Shaping a small helical binder for an archaeal AsnC-type protein

The surface this binder covers is a helix and a neighboring stretch of strand on an archaeal HTH AsnC-type domain-containing protein. Leucines and phenylalanines form a greasy patch there, with charged side chains around the rim. Every structure and binding effect described here comes from computation, with nothing measured in the lab.

The target sequence: MSELDETNKEILRLLCEDSRYQYTQIQKLLKKRGHSLTREAVEYRVKRMLENGTIQKFAMITDPEKLGYHLCAHITIQIADPDRCDEIGRWLASLPNTAYVHAAASLFDIGARIFFTDTRDLLSFLETLKKDSRIKSFTFDLIRKTYKVGPISPP

The starting binder, 63 residues long: MTSEEILDLVDNAFEKLRTEGMTKAEAYAYTAEELEIVEEGSDSDLARMAVQVLRQLAELVPN

Here is the predicted structure of the unmutated complex.
């Protein structure tokens, strides 16, 4: 069995609702769901999940508009040489305004969600993509509405 | 048009047309049309991308 027993799954579901829950609050909520643990046991389980990578990090989800990002684009990239896909993926991931980057089932396709302050910012970035010889082609779609931004809960 | 002129045109599209009673969508669409005509036959990648951006902006306007 994986390290993810039913108690850890419930802890993760609670942290998906609010990762700022105090360990005592998690303890109380777990008890109502049939899991009786001390606060110290809850804390130990959370720390173990951080140590083993089940929880990668705690971070906030913000409203991009309030950060000054007024445009959002989904960008797809076709890589000229499939061996260079990781180079482009890592570069995009390093940008502070990239929300996510993935390689598709094909090793030479990348999708990214990237935020921009205005049209000039967007066009400047698109020019960068156009000038990059590693990129065969790209598309972009401005996003009208986002219905959900992670996290995901255990099944 | 120069690169800076294209960027300014896109930046200012709505403000230039606001006093003429245009909605944002109308302003972006007219600006895209104007830029496409002015840059017809041009090899400018920036102009082509700017037209695409303006057309997509025109589609975003519904609440």
């Amino acid at each position: 069995m994986s390290e993810l027993d039913e108690t850890n799954k419930e802890i993760l579901r609670l942290l998906c609702e609010d990762s700022r829950y105090q360990y005592t609050q998690i303890q109380k909520l777990l008890k109502k769901r049939g899991h009786s643990l001390t606060r110290e046991a809850v804390e130990y389980r959370v720390k173990r999940m951080l140590e083993n990578g089940t929880i990668q990090k705690f971070a906030m989800i913000t409203d991009p508009e309030k950060l000054g990002y007024h445009l959002c684009a989904h960008i797809t990239i076709q890589i000229a040489d499939p061996d260079r896909c990781d180079e482009i993926g890592r570069w995009l991931a390093s940008l502070p305004n990239t929300a996510y980057v993935h390689a598709a089932a094909s090793l030479f396709d990348i999708g990214a969600r990237i935020f921009f302050t205005d049209t000039r910012d967007l066009l400047s970035f698109l020019e960068t993509l156009k000038k990059d010889s590693r990129i065969k082609s790209f598309t972009f779609d401005l996003i009208r509405k986002t219905y959900k931004v992670g996290p995901i809960s255990p099944p | 048009m120069t690169s800076e002129e294209i960027l300014d045109l896109v930046d200012n599209a709505f403000e230039k047309l606001r006093t003429e009673g245009m909605t944002k969508a109308e302003a972006y669409a007219y600006t895209a049309e104007e830029l496409e005509i002015v840059e017809e036959g041009s090899d400018s990648d920036l102009a082509r991308m700017a037209v695409q951006v303006l057309r997509q902006l025109a589609e975003l306007v519904p609440n």

The binder meets the target with its first and third helices. On helix 1, Glu4, Asp8 and Asp11 form salt bridges with the target's Arg120, while Leu7 and Val10 rest against the target's Leu123. Helix 3 runs across the greasy patch, and its Gln56 hydrogen-bonds to the backbone of target Phe140 and Leu142. Each mutant is made from the best design so far, the incumbent, and compared with it. Mutations are always in the binder.

Mutant 1. Glu59, on helix 3 with no steady target contact, changes to Arg. Predicted binding is about the same, so the starting design remains the incumbent. The arginine only grazes the target's Arg144, probably too lightly for its charge to matter.

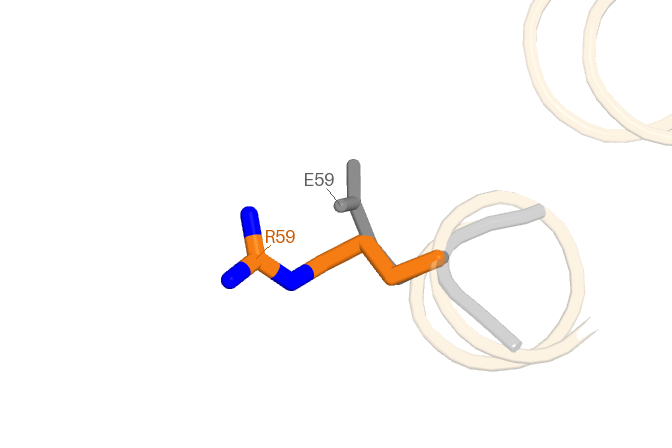
Glu59 to Arg, with no target residue near enough to draw; in the close-ups, old side chains are gray, new ones orange and target residues blue. Each close-up shows one of several predicted models, with close polar atoms joined by dashes; the text goes by what most predictions agree on, which may be fewer bonds.

Mutant 2. This combines Phe14 to Tyr, Leu17 to His and Leu60 to Met. The first two sit on helix 1, off the interface, while Leu60 on helix 3 lies against target Leu142 and Arg144. Predicted affinity rises, and all three mutations are carried forward. Met60 keeps the same partners, and Tyr14 and His17 make no lasting contact. Flexible methionine may settle better at this edge of the site, but the gain cannot be assigned to any one mutation.

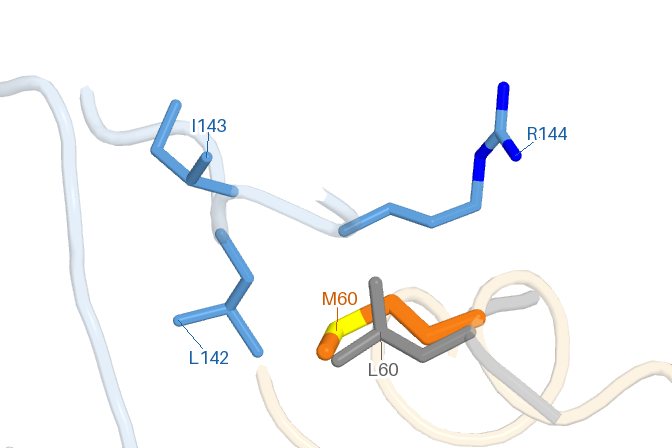
Leu60 to Met, beside target Leu142, Ile143 and Arg144.

Mutant 3. Lys16 to Arg on helix 1, Asp43 to Gly in a loop and Arg48 to Lys on helix 3 all replace residues with no steady hold on the target. The predicted effect is neutral, and the incumbent stays. The new residues do not engage the target either, and two of the swaps simply trade one positive side chain for another.

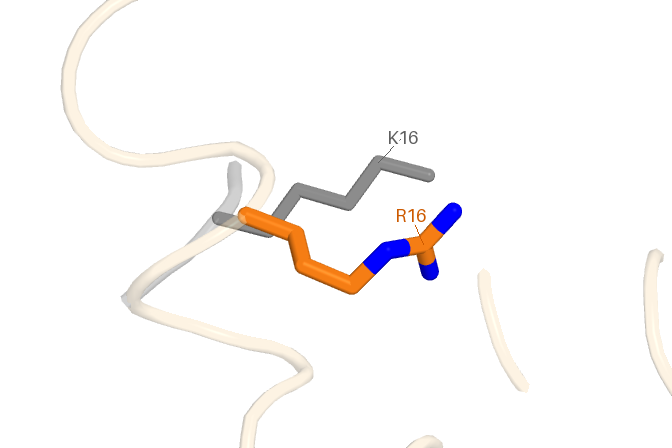
Lys16 to Arg, with no target residue close enough to show.

Mutant 4. The mutations are Glu4 to Val, Val10 to Leu, Met49 to Tyr and Leu57 to Phe. In the incumbent, Glu4 pairs with target Arg120, Val10 touches Thr119 and Leu123, Met49 lies on Leu126, Glu127 and Phe138, and Leu57 meets Leu142. Predicted binding is far weaker, and the set is dropped. The mutant cannot be placed on the target with confidence, so its contacts are unknown. Removing a salt bridge while enlarging three packing residues plausibly spoils the fit, though the blame cannot be divided.

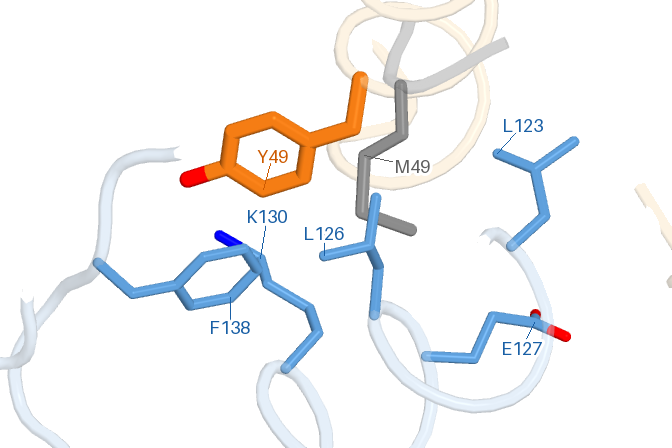
Met49 to Tyr, overlaid on the earlier design's pose, with target Leu123, Leu126, Glu127, Lys130 and Phe138.

Mutant 5. Glu4 to Val now comes with Leu46 to Trp and Met49 to Ile. Glu4 is a partner of target Arg120, Leu46 covers Leu123 and Glu127, and Met49 touches Leu126, Glu127 and Phe138. Predicted affinity falls sharply, so none is kept. Val4 loses the salt bridge, Ile49 shifts from Glu127 toward Phe140, and both Trp46 and the binder's Ala50 come away from Leu123. Binder Ser3 gains a hydrogen bond to Glu127 and Asp45 a salt bridge to Lys130, but these apparently cannot make up for the lost pairing and packing.

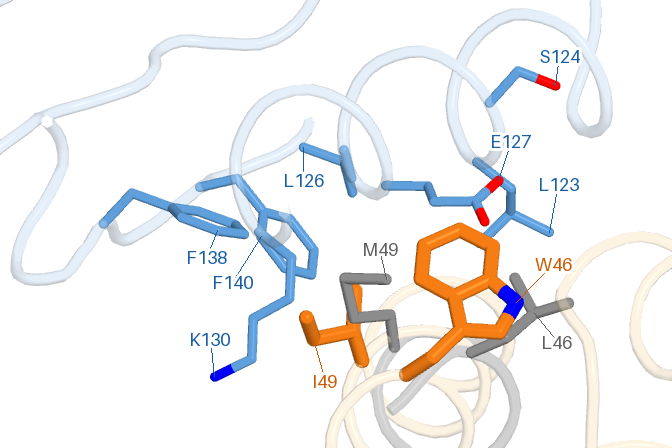
Met49 to Ile and Leu46 to Trp, near target Leu123, Leu126, Glu127, Phe138 and Phe140.

Mutant 6. Lys16 to Arg and Asp43 to Gly return, joined by Ala29 to Leu and Glu36 to Arg on helix 2. None of the old residues has a steady target contact. This combination is expected to help, and it becomes the incumbent. The contacts do not explain why: all four positions stay off the interface, and the only new feature puts binder Arg48 near the like charge of target Lys130. An indirect effect through the binder's fold or overall charge is possible.

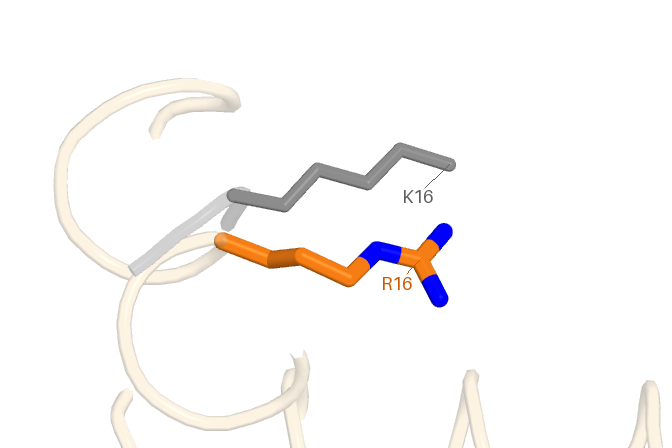
Lys16 to Arg, drawn without target residues because none is nearby.

Mutant 7. Val53, in the middle of helix 3 against target Leu122, Leu123 and Phe140, becomes Ile. The predicted effect is strongly negative, and valine stays. Isoleucine keeps those partners and also reaches Thr119. A longer list of contacts need not mean a better fit: if valine already fills this space, even one extra carbon could disturb how the helix sits.

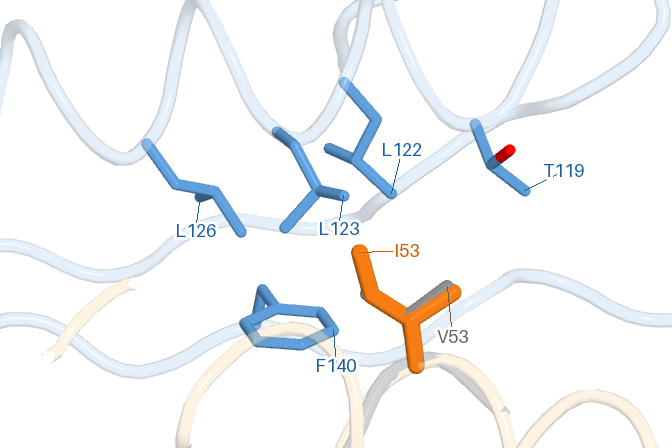
Val53 to Ile, among target Thr119, Leu122, Leu123, Leu126 and Phe140.

Mutant 8. One helical turn along, Leu57 to Trp replaces a side chain that leans on target Leu142. This is expected to hurt badly and is discarded. Tryptophan leaves Leu142 for Leu71 and Thr119, and binder Val53 now touches Thr119 too. The broad, rigid ring probably cannot occupy the space that leucine uses.

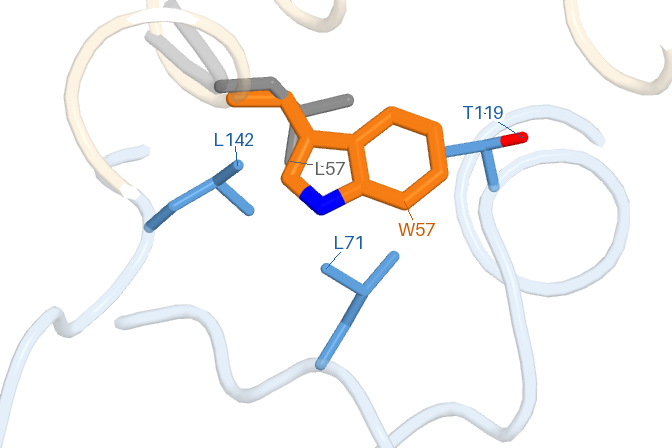
Leu57 to Trp, with target Leu71, Thr119 and Leu142.

Mutant 9. Val53 to Tyr revisits the position facing target Leu122, Leu123 and Phe140. Predicted binding is weaker, and the incumbent holds. Tyrosine keeps these contacts, extends to Leu71 and Leu142, and hydrogen-bonds to Thr119, but binder Val10, Leu46 and Ala50 all lose Leu123. The ring seems to prop its neighbors off the surface. Its new interactions may explain why it costs less than the smaller isoleucine.

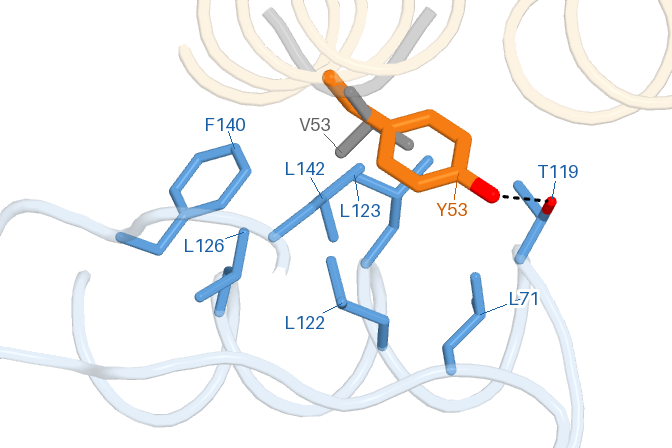
Val53 to Tyr, surrounded by target Leu71, Thr119, Leu122, Leu123, Phe140 and Leu142.

Mutant 10. Met22, a loop residue with no steady target contact, changes to Leu. The predicted effect is positive, and Leu22 joins the incumbent. It makes no contact itself, but binder Ser3 gains a hydrogen bond to target Glu127, while Val10 lets go of Thr119 and Met49 of Glu127. A small change in how the helices sit could be responsible, though the link is uncertain.

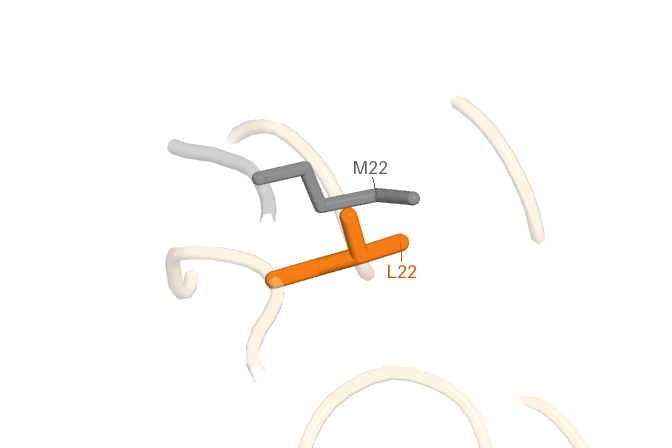
Met22 to Leu, too far from the target for any of its residues to appear.

Mutant 11. Ala50 to Asp alters a small helix 3 residue that sits against target Leu123. Predicted affinity falls steeply, and alanine is retained. No reliable bound arrangement emerges for this mutant. The likely cause is that aspartate must shed its water to lie against a leucine, with no partner for its charge and little room.

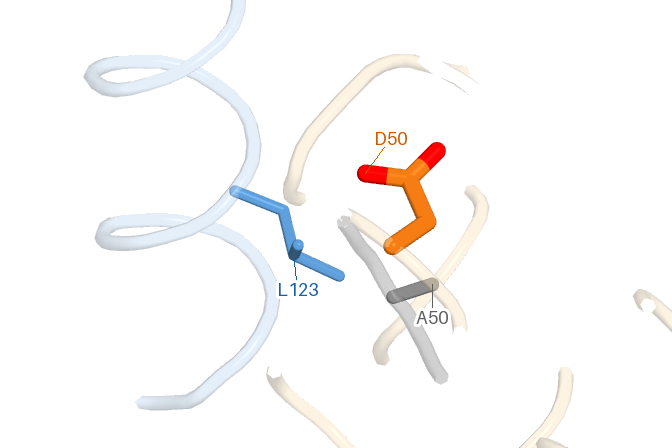
Ala50 to Asp, superimposed on the earlier design's pose, next to target Leu123.

Mutant 12. Leu9, on helix 1 and off the interface, is trimmed to Ala. Predicted binding is essentially unchanged, and the mutation is not adopted. Ala9 makes no steady contact either. Neighboring Val10 slips off target Leu123, which suggests that this particular contact is dispensable.

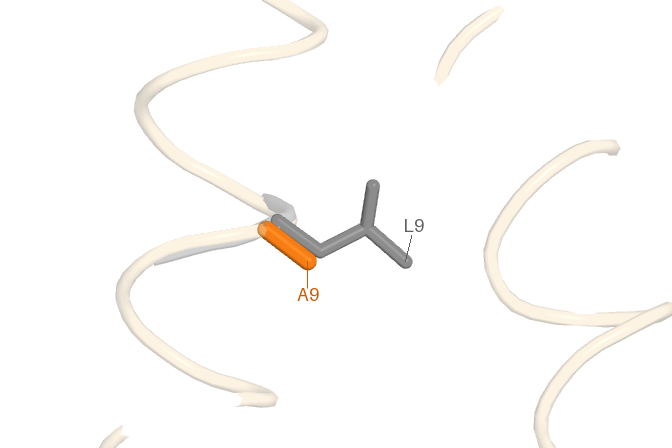
Leu9 to Ala, with no target residue in range.

Mutant 13. Ser3 to Asn, Glu4 to Ile, Leu7 to Met and Arg48 to Ile arrive together. Ser3 hydrogen-bonds to target Glu127, Glu4 pairs with Arg120, Leu7 lies on Arg120 and Leu123, and Arg48 is close to Lys130. The predicted effect is negative, so the incumbent stays. Asn3 and Met7 preserve their predecessors' contacts, and Ile48 removes the like-charge pairing. Ile4 gives up the salt bridge, making it the leading suspect, although it is never tested alone.

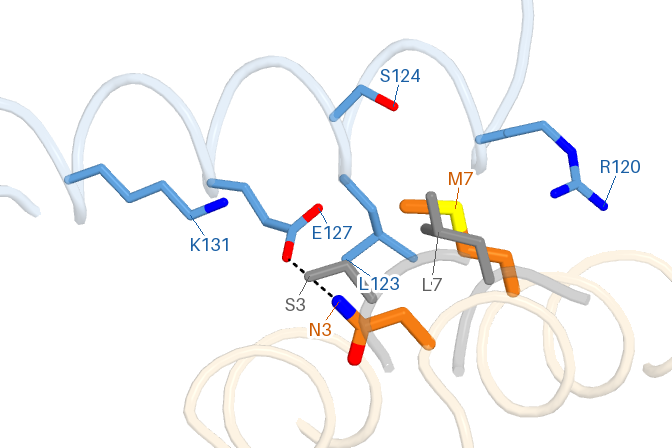
Leu7 to Met and Ser3 to Asn, near target Arg120, Leu123, Ser124 and Glu127.

Mutant 14. Glu59 to Arg is tried on the current incumbent, where Glu59 still has no steady partner. Predicted affinity holds level, and glutamate stays. As before, the arginine just brushes target Arg144, so this position seems indifferent to either charge.

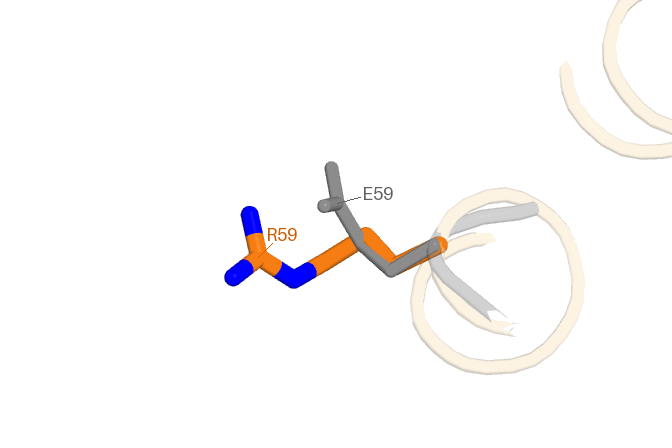
Glu59 to Arg, with no target residue near enough to include.

Mutant 15. Arg36 to Glu restores the starting residue at a helix 2 position off the interface. Predicted binding is weaker, so Arg36 remains. Glu36 does not touch the target, yet binder Ser3 loses its hydrogen bond to Glu127, while Val10 regains Thr119 and Met49 regains Glu127. This single mutation suggests that Arg36 contributed to the gain in mutant 6, perhaps through the binder's fold or charge balance.

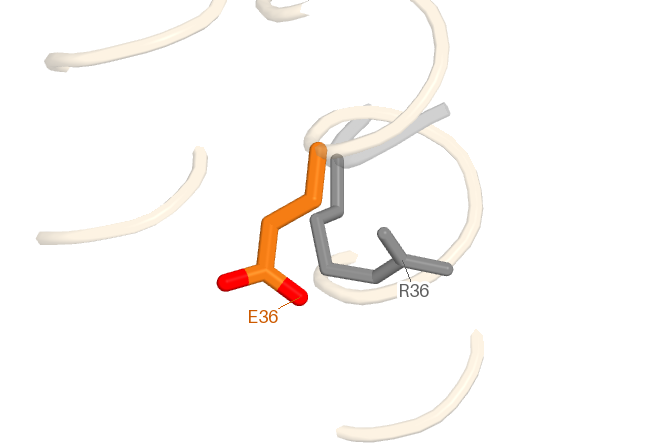
Arg36 to Glu, with no target residue close enough to draw.

Mutant 16. The mutations are Leu7 to Tyr, Asp8 to Ser, Gln52 to Tyr and Val53 to Ile. Leu7 touches target Arg120 and Leu123, Asp8 pairs with Arg120, Gln52 rests on Phe140, and Val53 meets Leu122, Leu123 and Phe140. Predicted binding is much weaker, and all are set aside. Tyr7 adds Ser124 and hydrogen-bonds to Glu127, which binder Ser3 releases. Ser8 can form no salt bridge, Tyr52 stays on Phe140, and Ile53 spreads to Thr119 and Leu126. Ile53 was very costly alone, so it may account for much of the loss.

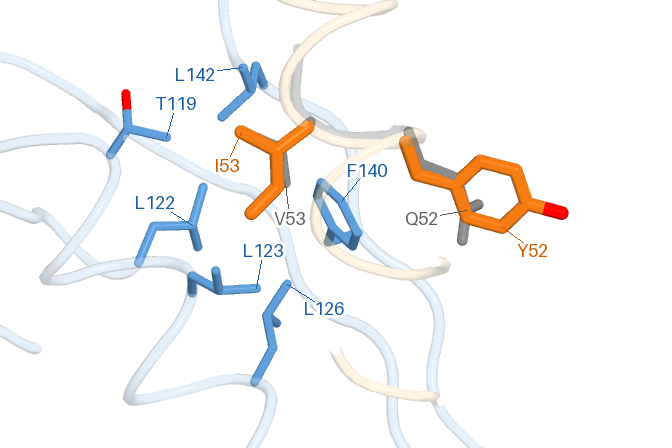
Val53 to Ile and Gln52 to Tyr, facing target Thr119, Leu122, Leu123, Leu126 and Phe140.

Mutant 17. Ser3 to Met, Asp11 to Lys and Leu57 to Ile replace, respectively, a hydrogen-bond partner of target Glu127, a salt-bridge partner of Arg120, and a residue touching Thr119 and Leu142. The set is expected to hurt and is not kept. Met3 moves onto Leu123 and Ser124, Lys11 has no steady contact, and Ile57 only skims the target. Binder Asp8 also loses Arg120, and Leu7 and Val10 leave Leu123. A positive charge facing Arg120 may loosen helix 1, though the other mutations could contribute.

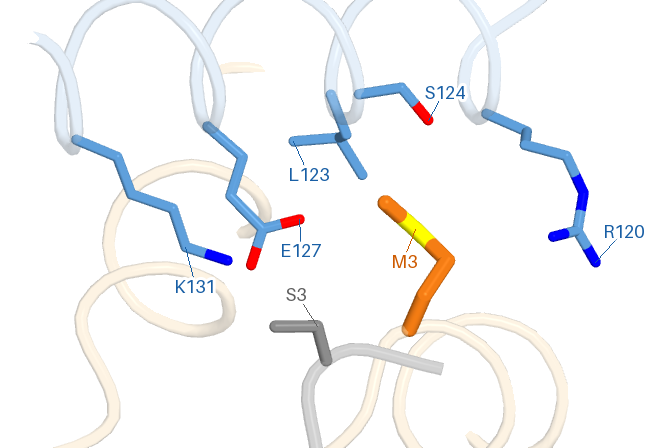
Ser3 to Met, with target Arg120, Leu123, Ser124, Glu127 and Lys131.

The best design overall is mutant 10, with a confidently modelled interface and far stronger predicted binding than the start. It carries Phe14 to Tyr, Lys16 to Arg, Leu17 to His, Met22 to Leu, Ala29 to Leu, Glu36 to Arg, Asp43 to Gly and Leu60 to Met. Of these, only Met60 touches the target.

Its sequence: MTSEEILDLVDNAYERHRTEGLTKAEAYLYTAEELRIVEEGSGSDLARMAVQVLRQLAEMVPN

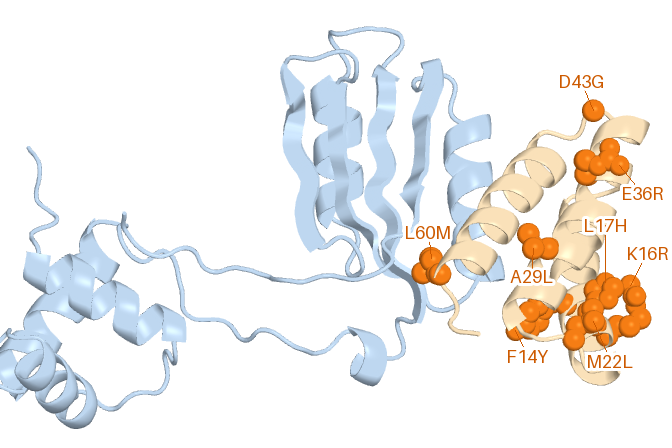
The final complex, with the target in pale blue, the binder in pale orange and the side chains that differ from the start as orange spheres.

For this target, the predictions favor a close-fitting, modestly sized hydrophobic face. That means binder Val53 against target Leu122, Leu123 and Phe140, Ala50 with Leu7 and Leu46 around Leu123, Met49 on Leu126 and Phe138, and Leu57 and Met60 along Leu142. Gln56 bonds to the target's backbone and is never varied, so its importance is untested.

At the rim, the predictions favor acidic residues at binder positions 4, 8 and 11, facing target Arg120, although these are only changed alongside other mutations. Ser3 offers a hydrogen bond to Glu127, and away from the interface Leu22 and Arg36 are preferred. The predictions argue against enlarging Val53, putting tryptophan at position 57, burying a charge at position 50, or giving up the acids around Arg120.